# Mutating a minibinder against a SpoU-type methyltransferase

The starting design was a 69-residue helical minibinder, modelled against a tRNA/rRNA methyltransferase SpoU type domain-containing protein.

Target sequence: MANKRYSCIGLYNPKSPENVGSVMRAAGCYGVASVFYTGKRYERARDFVTDTKKVHQDIPLIGIDDLKKILPLGCVPVAVELVEGARSLPEYTHPDRALYIFGPEDGSLDKDIRDWCEDVVYIPTTGCMNLAATVNVVLYDRLAKGNNTRSGPKF

Starting binder: DEEEFEELKELADALIEMASENGATVEVNKGNKKQLIKLIETFAQNEEFAEIFKEKYPEKAELLEEVLQ

Here is the predicted structure of the unmutated complex.
């Protein structure tokens, strides 16, 4: 594979068009390949928003009924959530190719999607972070660690 | 070029149709060539979606593979 480094984002049942928009802006800034989402809440809220300025629209935004269906070849699914057994982000070595999955603003990732993820990481903060802020922290941590990444699972 | 861009739009339209039949909803600006290319690359990199697409649109299979180059 000539293209070893690759990242994409999965948003589990997001609610806010403002948050999704901020995620898309971050995706453009960090060179994320694509952003996926599940659920219908964002779609419904988006349909009431008119005349929005679309910054960084080079990144595709794709709704999917199940995030497990869109995993790109060779990507490691990484859940970002504070749960028992999660690794602390500062000590985490990012995969070369990663699908980062973030929970909804007002809840948690379903156990089924979390259990499917190969890695689970959390950001060791004292308070809860906004969805888009969490995405930015994970992406910057990846950028800051540079070439210190690992190969994904071989199949 | 204008002919290449139209070809990409047609490929993207077929991908979007296949995606909608298989649980995916795509938000794309068809006037944005960079976004179209990234969209096509996204589906081409997913083995299951790529196989479904090539079965439904065998005449477009070669073009789908070329975008990964």
């Amino acid at each position: 594979m000539a293209n070893k480094r690759y990242s994409c984002i999965g948003l589990y049942n997001p609610k806010s068009p403002e948050n999704v928009g901020s995620v898309m802006r971050a995706a453009g800034c960090y060179g994320v390949a694509s952003v996926f989402y599940t659920g219908k809440r964002y779609e419904r809220a988006r349909d009431f928003v008119t005349d929005t300025k679309k910054v960084h629209q080079d990144i595709p935004l794709i709704g999917i009924d199940d995030l497990k269906k869109i995993l790109p070849l060779g990507c490691v699914p990484v859940a970002v959530e504070l749960v028992e057994g999660a690794r602390s982000l500062p000590e985490y070595t990012h995969p070369d190719r990663a699908l980062y999955i973030f929970g909804p603003e007002d809840g948690s990732l379903d156990k089924d999607i979390r259990d499917w993820c190969e890695d689970v990481v959390y950001i060791p903060t004292t308070g809860c972070m906004n969805l888009a802020a969490t995405v930015n922290v994970v992406l910057y941590d990846r950028l800051a660690k540079g070439n210190n990444t690992r190969s994904g699972p071989k199949f | 070029d204008e002919e290449e861009f139209e070809e990409l739009k047609e490929l993207a339209d077929a991908l979007i149709e296949m995606a909608s039949e298989n649980g995916a909803t795509v938000e794309v600006n068809k006037g944005n060539k960079k976004q179209l290319i990234k969209l096509i690359e996204t589906f081409a990199q997913n083995e299951e979606f790529a196989e479904i697409f090539k079965e439904k649109y065998p005449e477009k299979a070669e073009l789908l593979e070329e975008v990964l180059q």

A binder loop ran along a target strand, with Thr25 and Glu27 pairing backbone to backbone with the target's Gly63 and Leu61. The binder's second and third helices covered a hydrophobic patch formed by target Phe36, Pro60, Ile62, Ile64 and Ile70.

All structures and binding outcomes here were computed, not measured. Each mutant was built on and compared with the best design so far, called the template.

## The strand-pairing loop and the start of helix 2

The first mutant combined N32L and K38D. The binder's loop residue Asn32 had hydrogen-bonded to target Asp58 and the Gln57 backbone, while Lys38 in helix 2 lay against target Ile59 and Pro60. In predicted binding, the advantage went to the template by a wide margin. Leu32 found no steady partner, and Asp38 kept only Pro60. Lost hydrogen bonds and a new negative charge near Asp58 could each have contributed.

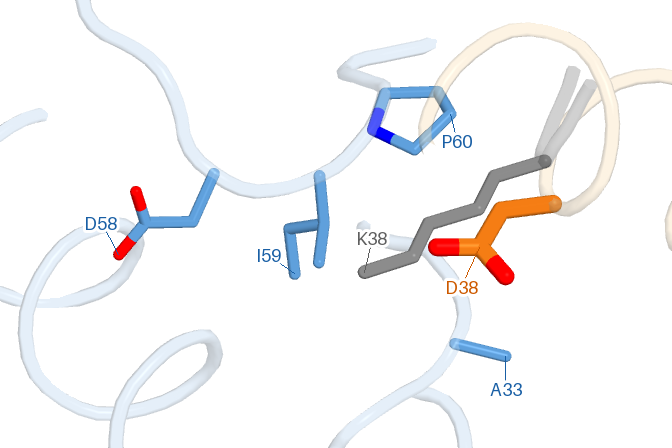
K38D beside target Asp58, Ile59 and Pro60, with the old side chain gray, the new one orange and target residues blue. Here and below, any dashes link polar atoms that lie close in one sampled model; the text follows the consensus of the predictions, so the two can differ.

T25K and E27D changed the strand-pairing residues, of which Glu27 also formed salt bridges with target Arg46 and Lys54. In the computational screen, the pair was predicted to leave binding about unchanged. Lys25 kept its backbone bond and gained a salt bridge to target Glu43, while the shorter Asp27 only grazed target Leu61. Either the effects cancelled or neither mattered much.

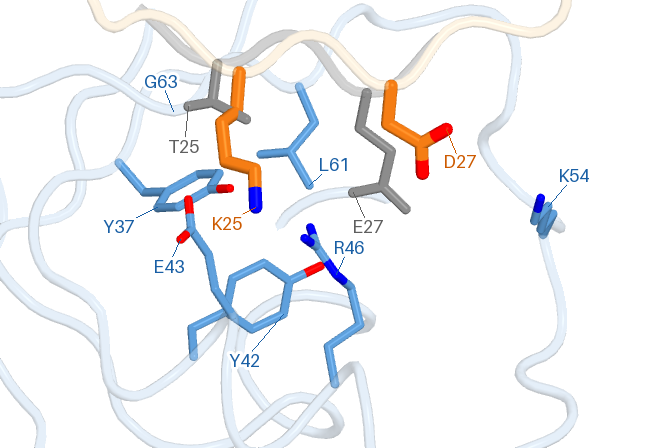
T25K and E27D with target Glu43, Arg46, Lys54, Leu61 and Gly63.

E27D was then made alone, shortening the side chain that had reached target Arg46 and Lys54. I'd call it neutral for predicted binding. The salt bridges disappeared again, with no Lys25 to compensate, which suggested that they contributed little, as is common for ion pairs exposed to water.

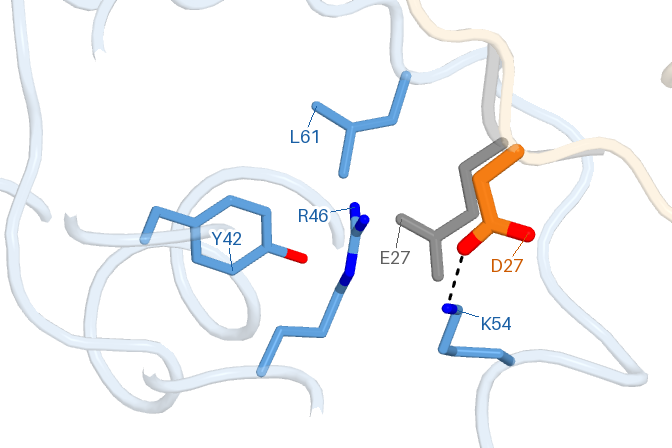
E27D with target Tyr42, Arg46, Lys54 and Leu61.

E27Q removed the charge from that same side chain, and L39E replaced a helix 2 leucine resting on target Pro60 and Ile62. Set against this mutant, the template had a large predicted advantage. The binder could no longer be placed reliably on the target. Since Glu27's salt bridges had seemed dispensable, I suspected the cost of burying Glu39 in a hydrophobic patch, though L39E was not tested alone.

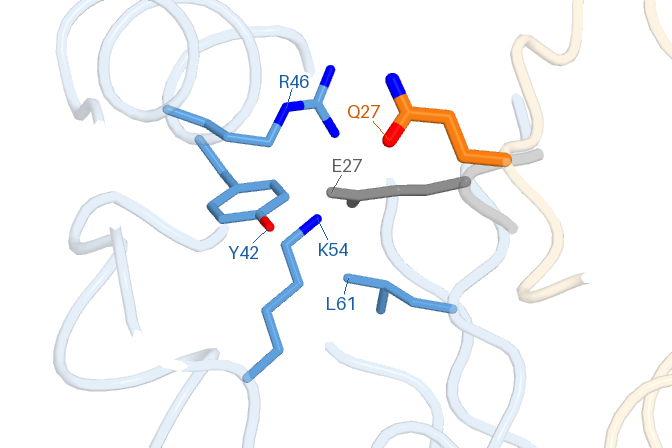
E27Q laid onto the template's pose, near target Arg46, Lys54 and Leu61.

## The hydrophobic patch and its flanking loops

T42S trimmed a helix 2 residue touching target Phe36. Alongside it, N46V replaced a loop asparagine that touched target Ile70 and hydrogen-bonded to the backbone of Lys69 and Leu71. The screen predicted essentially unchanged binding. Ser42 made only glancing contacts, and Val46 stayed on Ile70 without the hydrogen bonds, so those bonds appeared not to be essential.

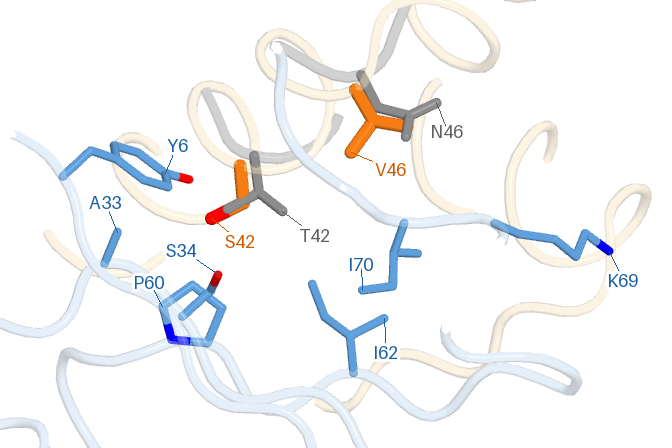
T42S and N46V with target Ser34, Ile62, Lys69 and Ile70.

A24L enlarged a loop alanine that brushed the target strand from Ile62 to Ile64. Its companion, Q45I, replaced a helix 2 glutamine that lay on target Tyr6 and hydrogen-bonded to Arg97 and the Leu73 backbone. I'd call the pair a heavy loser in predicted binding. Leu24 settled on Ile62 and Ile64, while Ile45 touched target Tyr6 and Pro72 but lost glutamine's hydrogen bonds. Crowding at the strand or an awkward beta-branched residue at the helix end might have outweighed the added packing.

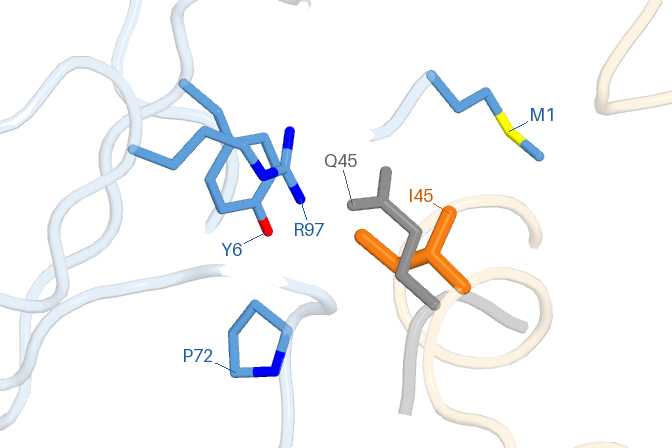
Q45I with target Met1, Tyr6, Pro72 and Arg97.

T42Q put a longer polar side chain where the binder's threonine met target Phe36. In the computed comparison, the template came out far ahead. Gln42 still reached Phe36 and even added hydrogen bonds to target Tyr6 and Ser34, so its own contacts did not explain the drop. Perhaps its length disturbed the seating of the helix.

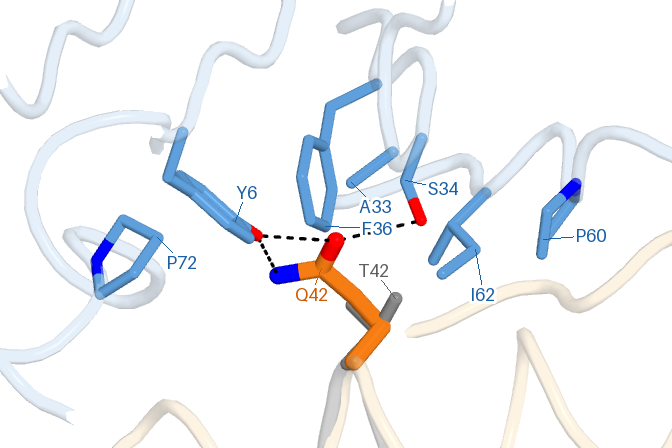
T42Q among target Tyr6, Ser34, Phe36 and Ile62.

N46S shortened the binder asparagine that sat on target Ile70 and bonded to the backbone on either side. The screen predicted stronger binding, and this mutant became the template. Ser46 kept the Ile70 contact and the bond to target Lys69, while binder Gln45 now reached target Pro72 and binder Glu48 reached Lys69. A smaller residue still able to hydrogen-bond may have let its neighbours sit closer.

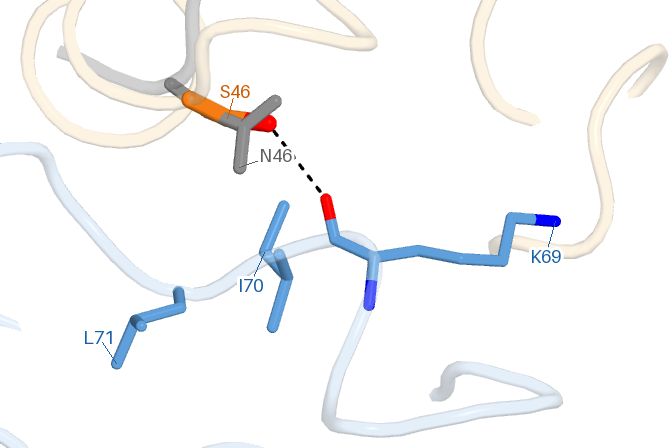
N46S beside target Lys69, Ile70 and Leu71.

K34Y and F43Y altered helix 2, where Lys34 had leaned on target Asp58 and Phe43 had spanned target Ile62 and Ile70. I'd call this mutant a predicted loser, and by a long way. Tyr34 hardly reached the target, and Tyr43 lost Ile70. Removing a positive charge beside an aspartate and adding a hydroxyl among isoleucines were both plausible costs.

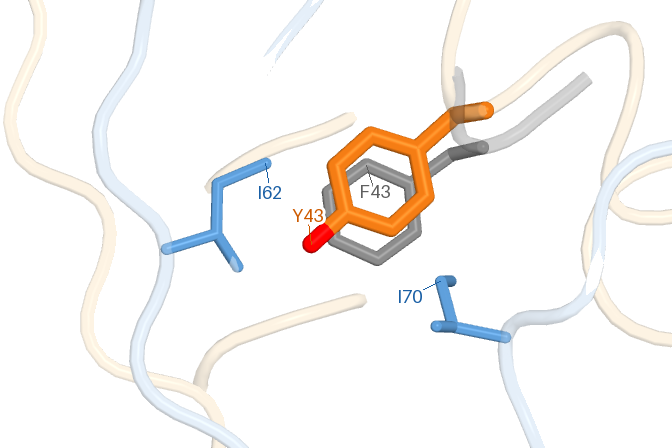
F43Y with target Ile62 and Ile70.

A24I changed only the binder alanine that skimmed target Ile62, Gly63 and Ile64. Predicted binding strongly favored the template. Ile24 rested on Ile64, but binder Asn22 and Gly23 lost their backbone bonds to target Lys69 and Asp65. Those bonds had also vanished in the neutral E27D mutant, so they were an incomplete explanation. Together with the A24L mutant, this suggested little room for bulk here.

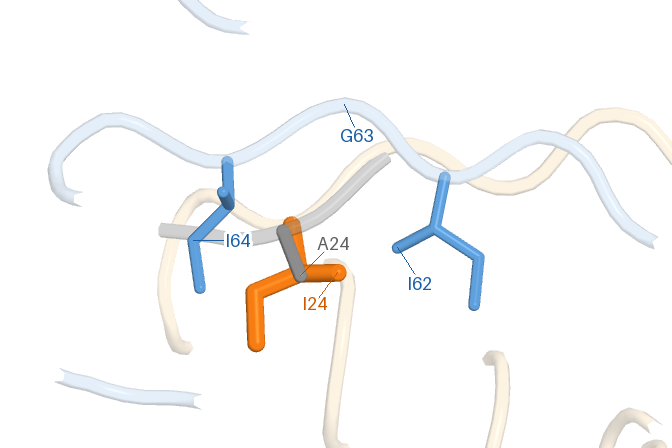
A24I against target Ile62, Gly63 and Ile64.

F43W enlarged the binder ring lying on target Ile62 and Ile70, while S46A removed the hydroxyl bonded to target Lys69. The screen predicted much weaker binding. Trp43 held only Ile62, as tyrosine had, and Ala46 touched Ile70 without a hydrogen bond. The patch may have fitted phenylalanine better than larger rings, but the two mutations could not be separated.

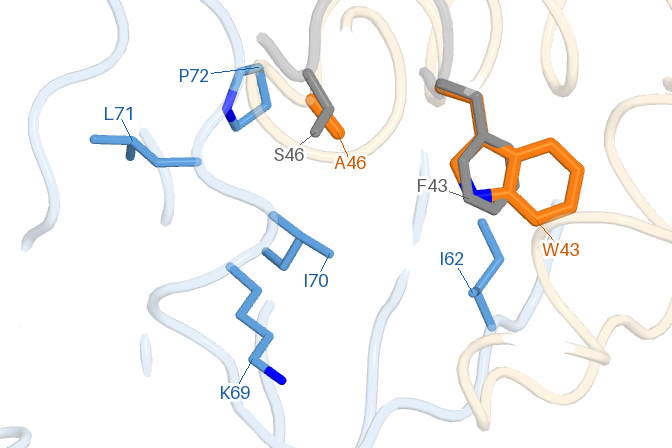
F43W and S46A with target Ile62, Lys69, Ile70 and Leu71.

T25K was next made by itself, at the binder threonine paired with target Gly63. I'd call it a draw in modelled binding. The backbone bond survived, and this time Lys25 lay near the like charge of target Arg46. The position seemed to work mainly through its backbone.

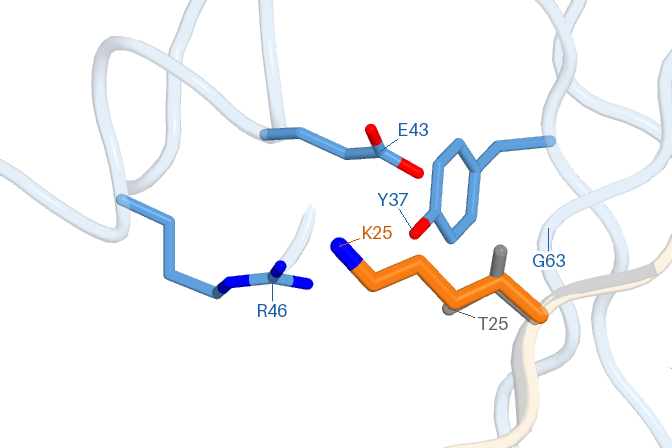
T25K near target Tyr37, Glu43, Arg46 and Gly63.

S46W placed an indole where the binder's serine touched target Ile70 and bonded to the Lys69 backbone. The predicted advantage lay heavily with the template. Trp46 reached target Phe36 and both touched and hydrogen-bonded to Ile70, but binder Phe43 came off target Ile62. The large ring probably prevented the close fit that serine allowed.

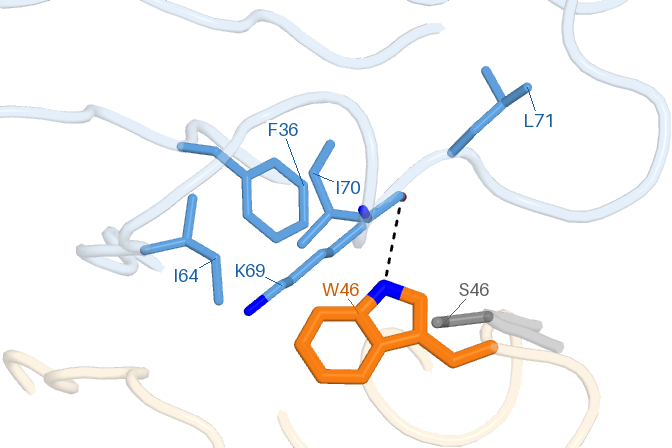
S46W with target Phe36, Ile64, Lys69 and Ile70.

## The rim around target Lys69 and Pro72

G23I added a branched side chain to the binder's loop glycine, whose backbone paired with target Asp65. In the screen, binding was predicted to weaken sharply. No dependable bound arrangement emerged. Glycine can adopt backbone angles that isoleucine cannot, and the loop may have needed them.

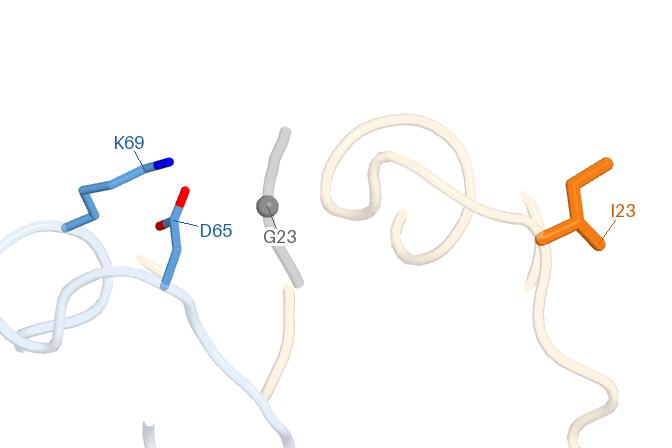
G23I laid onto the template's pose, beside target Asp65 and Lys69.

N22L changed a loop residue with a backbone bond to target Lys69, and Q45E put a charge at the position contacting target Tyr6, Pro72, Leu73 and Arg97. I'd call the combination a big loser for predicted binding. Leu22 scarcely met Lys69, while Glu45 gained a salt bridge to Arg97 but left Tyr6. The ion pair apparently did not repay what was lost at one or both sites.

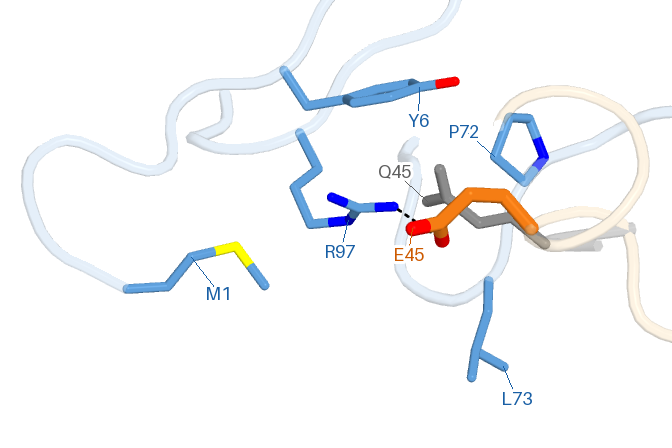
Q45E with target Tyr6, Pro72, Leu73 and Arg97.

S46E and E48F replaced two binder neighbours of target Lys69: the serine bonded to its backbone and a helix 3 glutamate lying against it. The template won the predicted comparison by a large margin. Glu46 kept target Ile70 but lost the hydrogen bond, and Phe48 made no lasting contact. A carboxylate cannot donate a hydrogen bond to a backbone carbonyl, which may have been part of the cost.

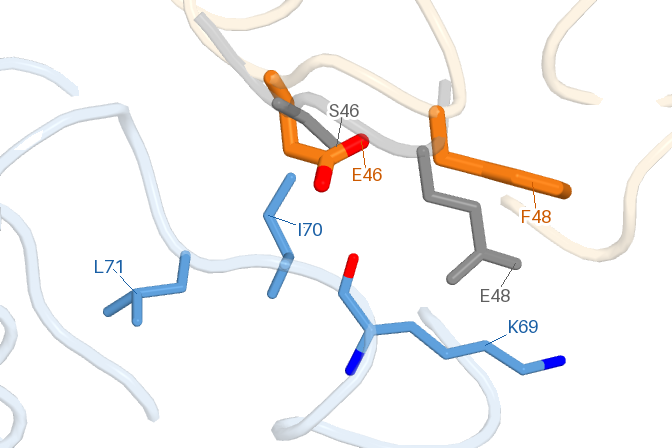
S46E and E48F beside target Lys69, Ile70 and Leu71.

Q45L and E48Y replaced the binder glutamine that lay on target Tyr6 and Pro72 and bonded to Arg97, and the glutamate against target Lys69. The screen predicted stronger binding, and both mutations were kept. Leu45 gave up Arg97 but touched target Met1, Tyr6 and Pro72, and unlike isoleucine it preserved the backbone bond to target Leu73. Tyr48 lay against Lys69. Better nonpolar packing at either site could have accounted for the gain.

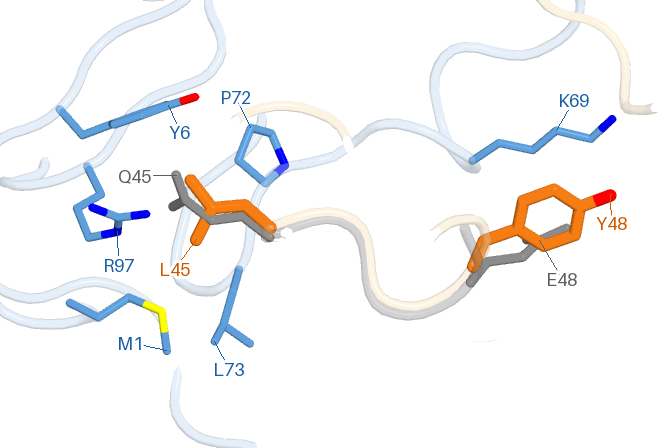
Q45L and E48Y with target Met1, Tyr6, Lys69, Pro72 and Leu73.

## The whole interface

The best design overall carried N46S, Q45L and E48Y. It was predicted to bind better than the starting design, with a confidently modelled interface.

Final binder: DEEEFEELKELADALIEMASENGATVEVNKGNKKQLIKLIETFALSEYFAEIFKEKYPEKAELLEEVLQ

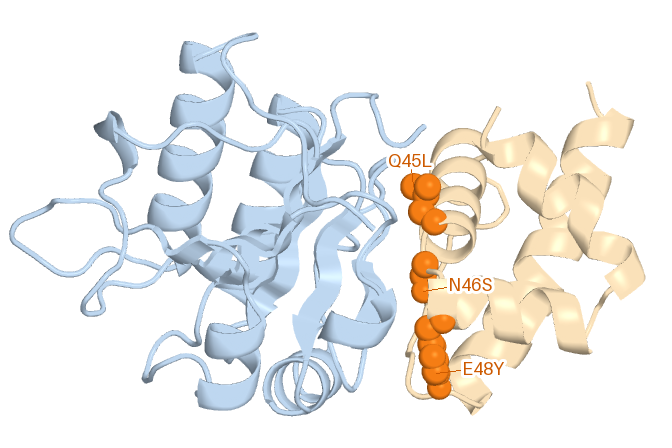
The final complex, with the target pale blue, the binder pale orange and the side chains of Q45L, N46S and E48Y as orange spheres.

The predictions favored a binder that covered the target's hydrophobic patch with nonpolar Leu39, Phe43 and Phe49 and a compact residue such as Thr42. In the binder's strand-pairing loop they favored small Gly23 and Ala24, whereas positions 25 and 27 tolerated lysine and aspartate. Near target Asp58, the polar binder residues Asn32, Lys34 and Lys38 seemed worth keeping, although they were changed only in double mutants.

At the rim, the preferred binder had a small hydrogen-bond donor, Ser46, together with the pairing of Leu45 and Tyr48. The predictions argued against bulky residues at binder positions 23, 24 and 46 and glutamine at 42. Less directly, they argued against a charge at 39 or a larger ring at 43. Added salt bridges and hydrogen bonds did not by themselves improve predicted binding, and side chains sized to fit the surface appeared to matter more.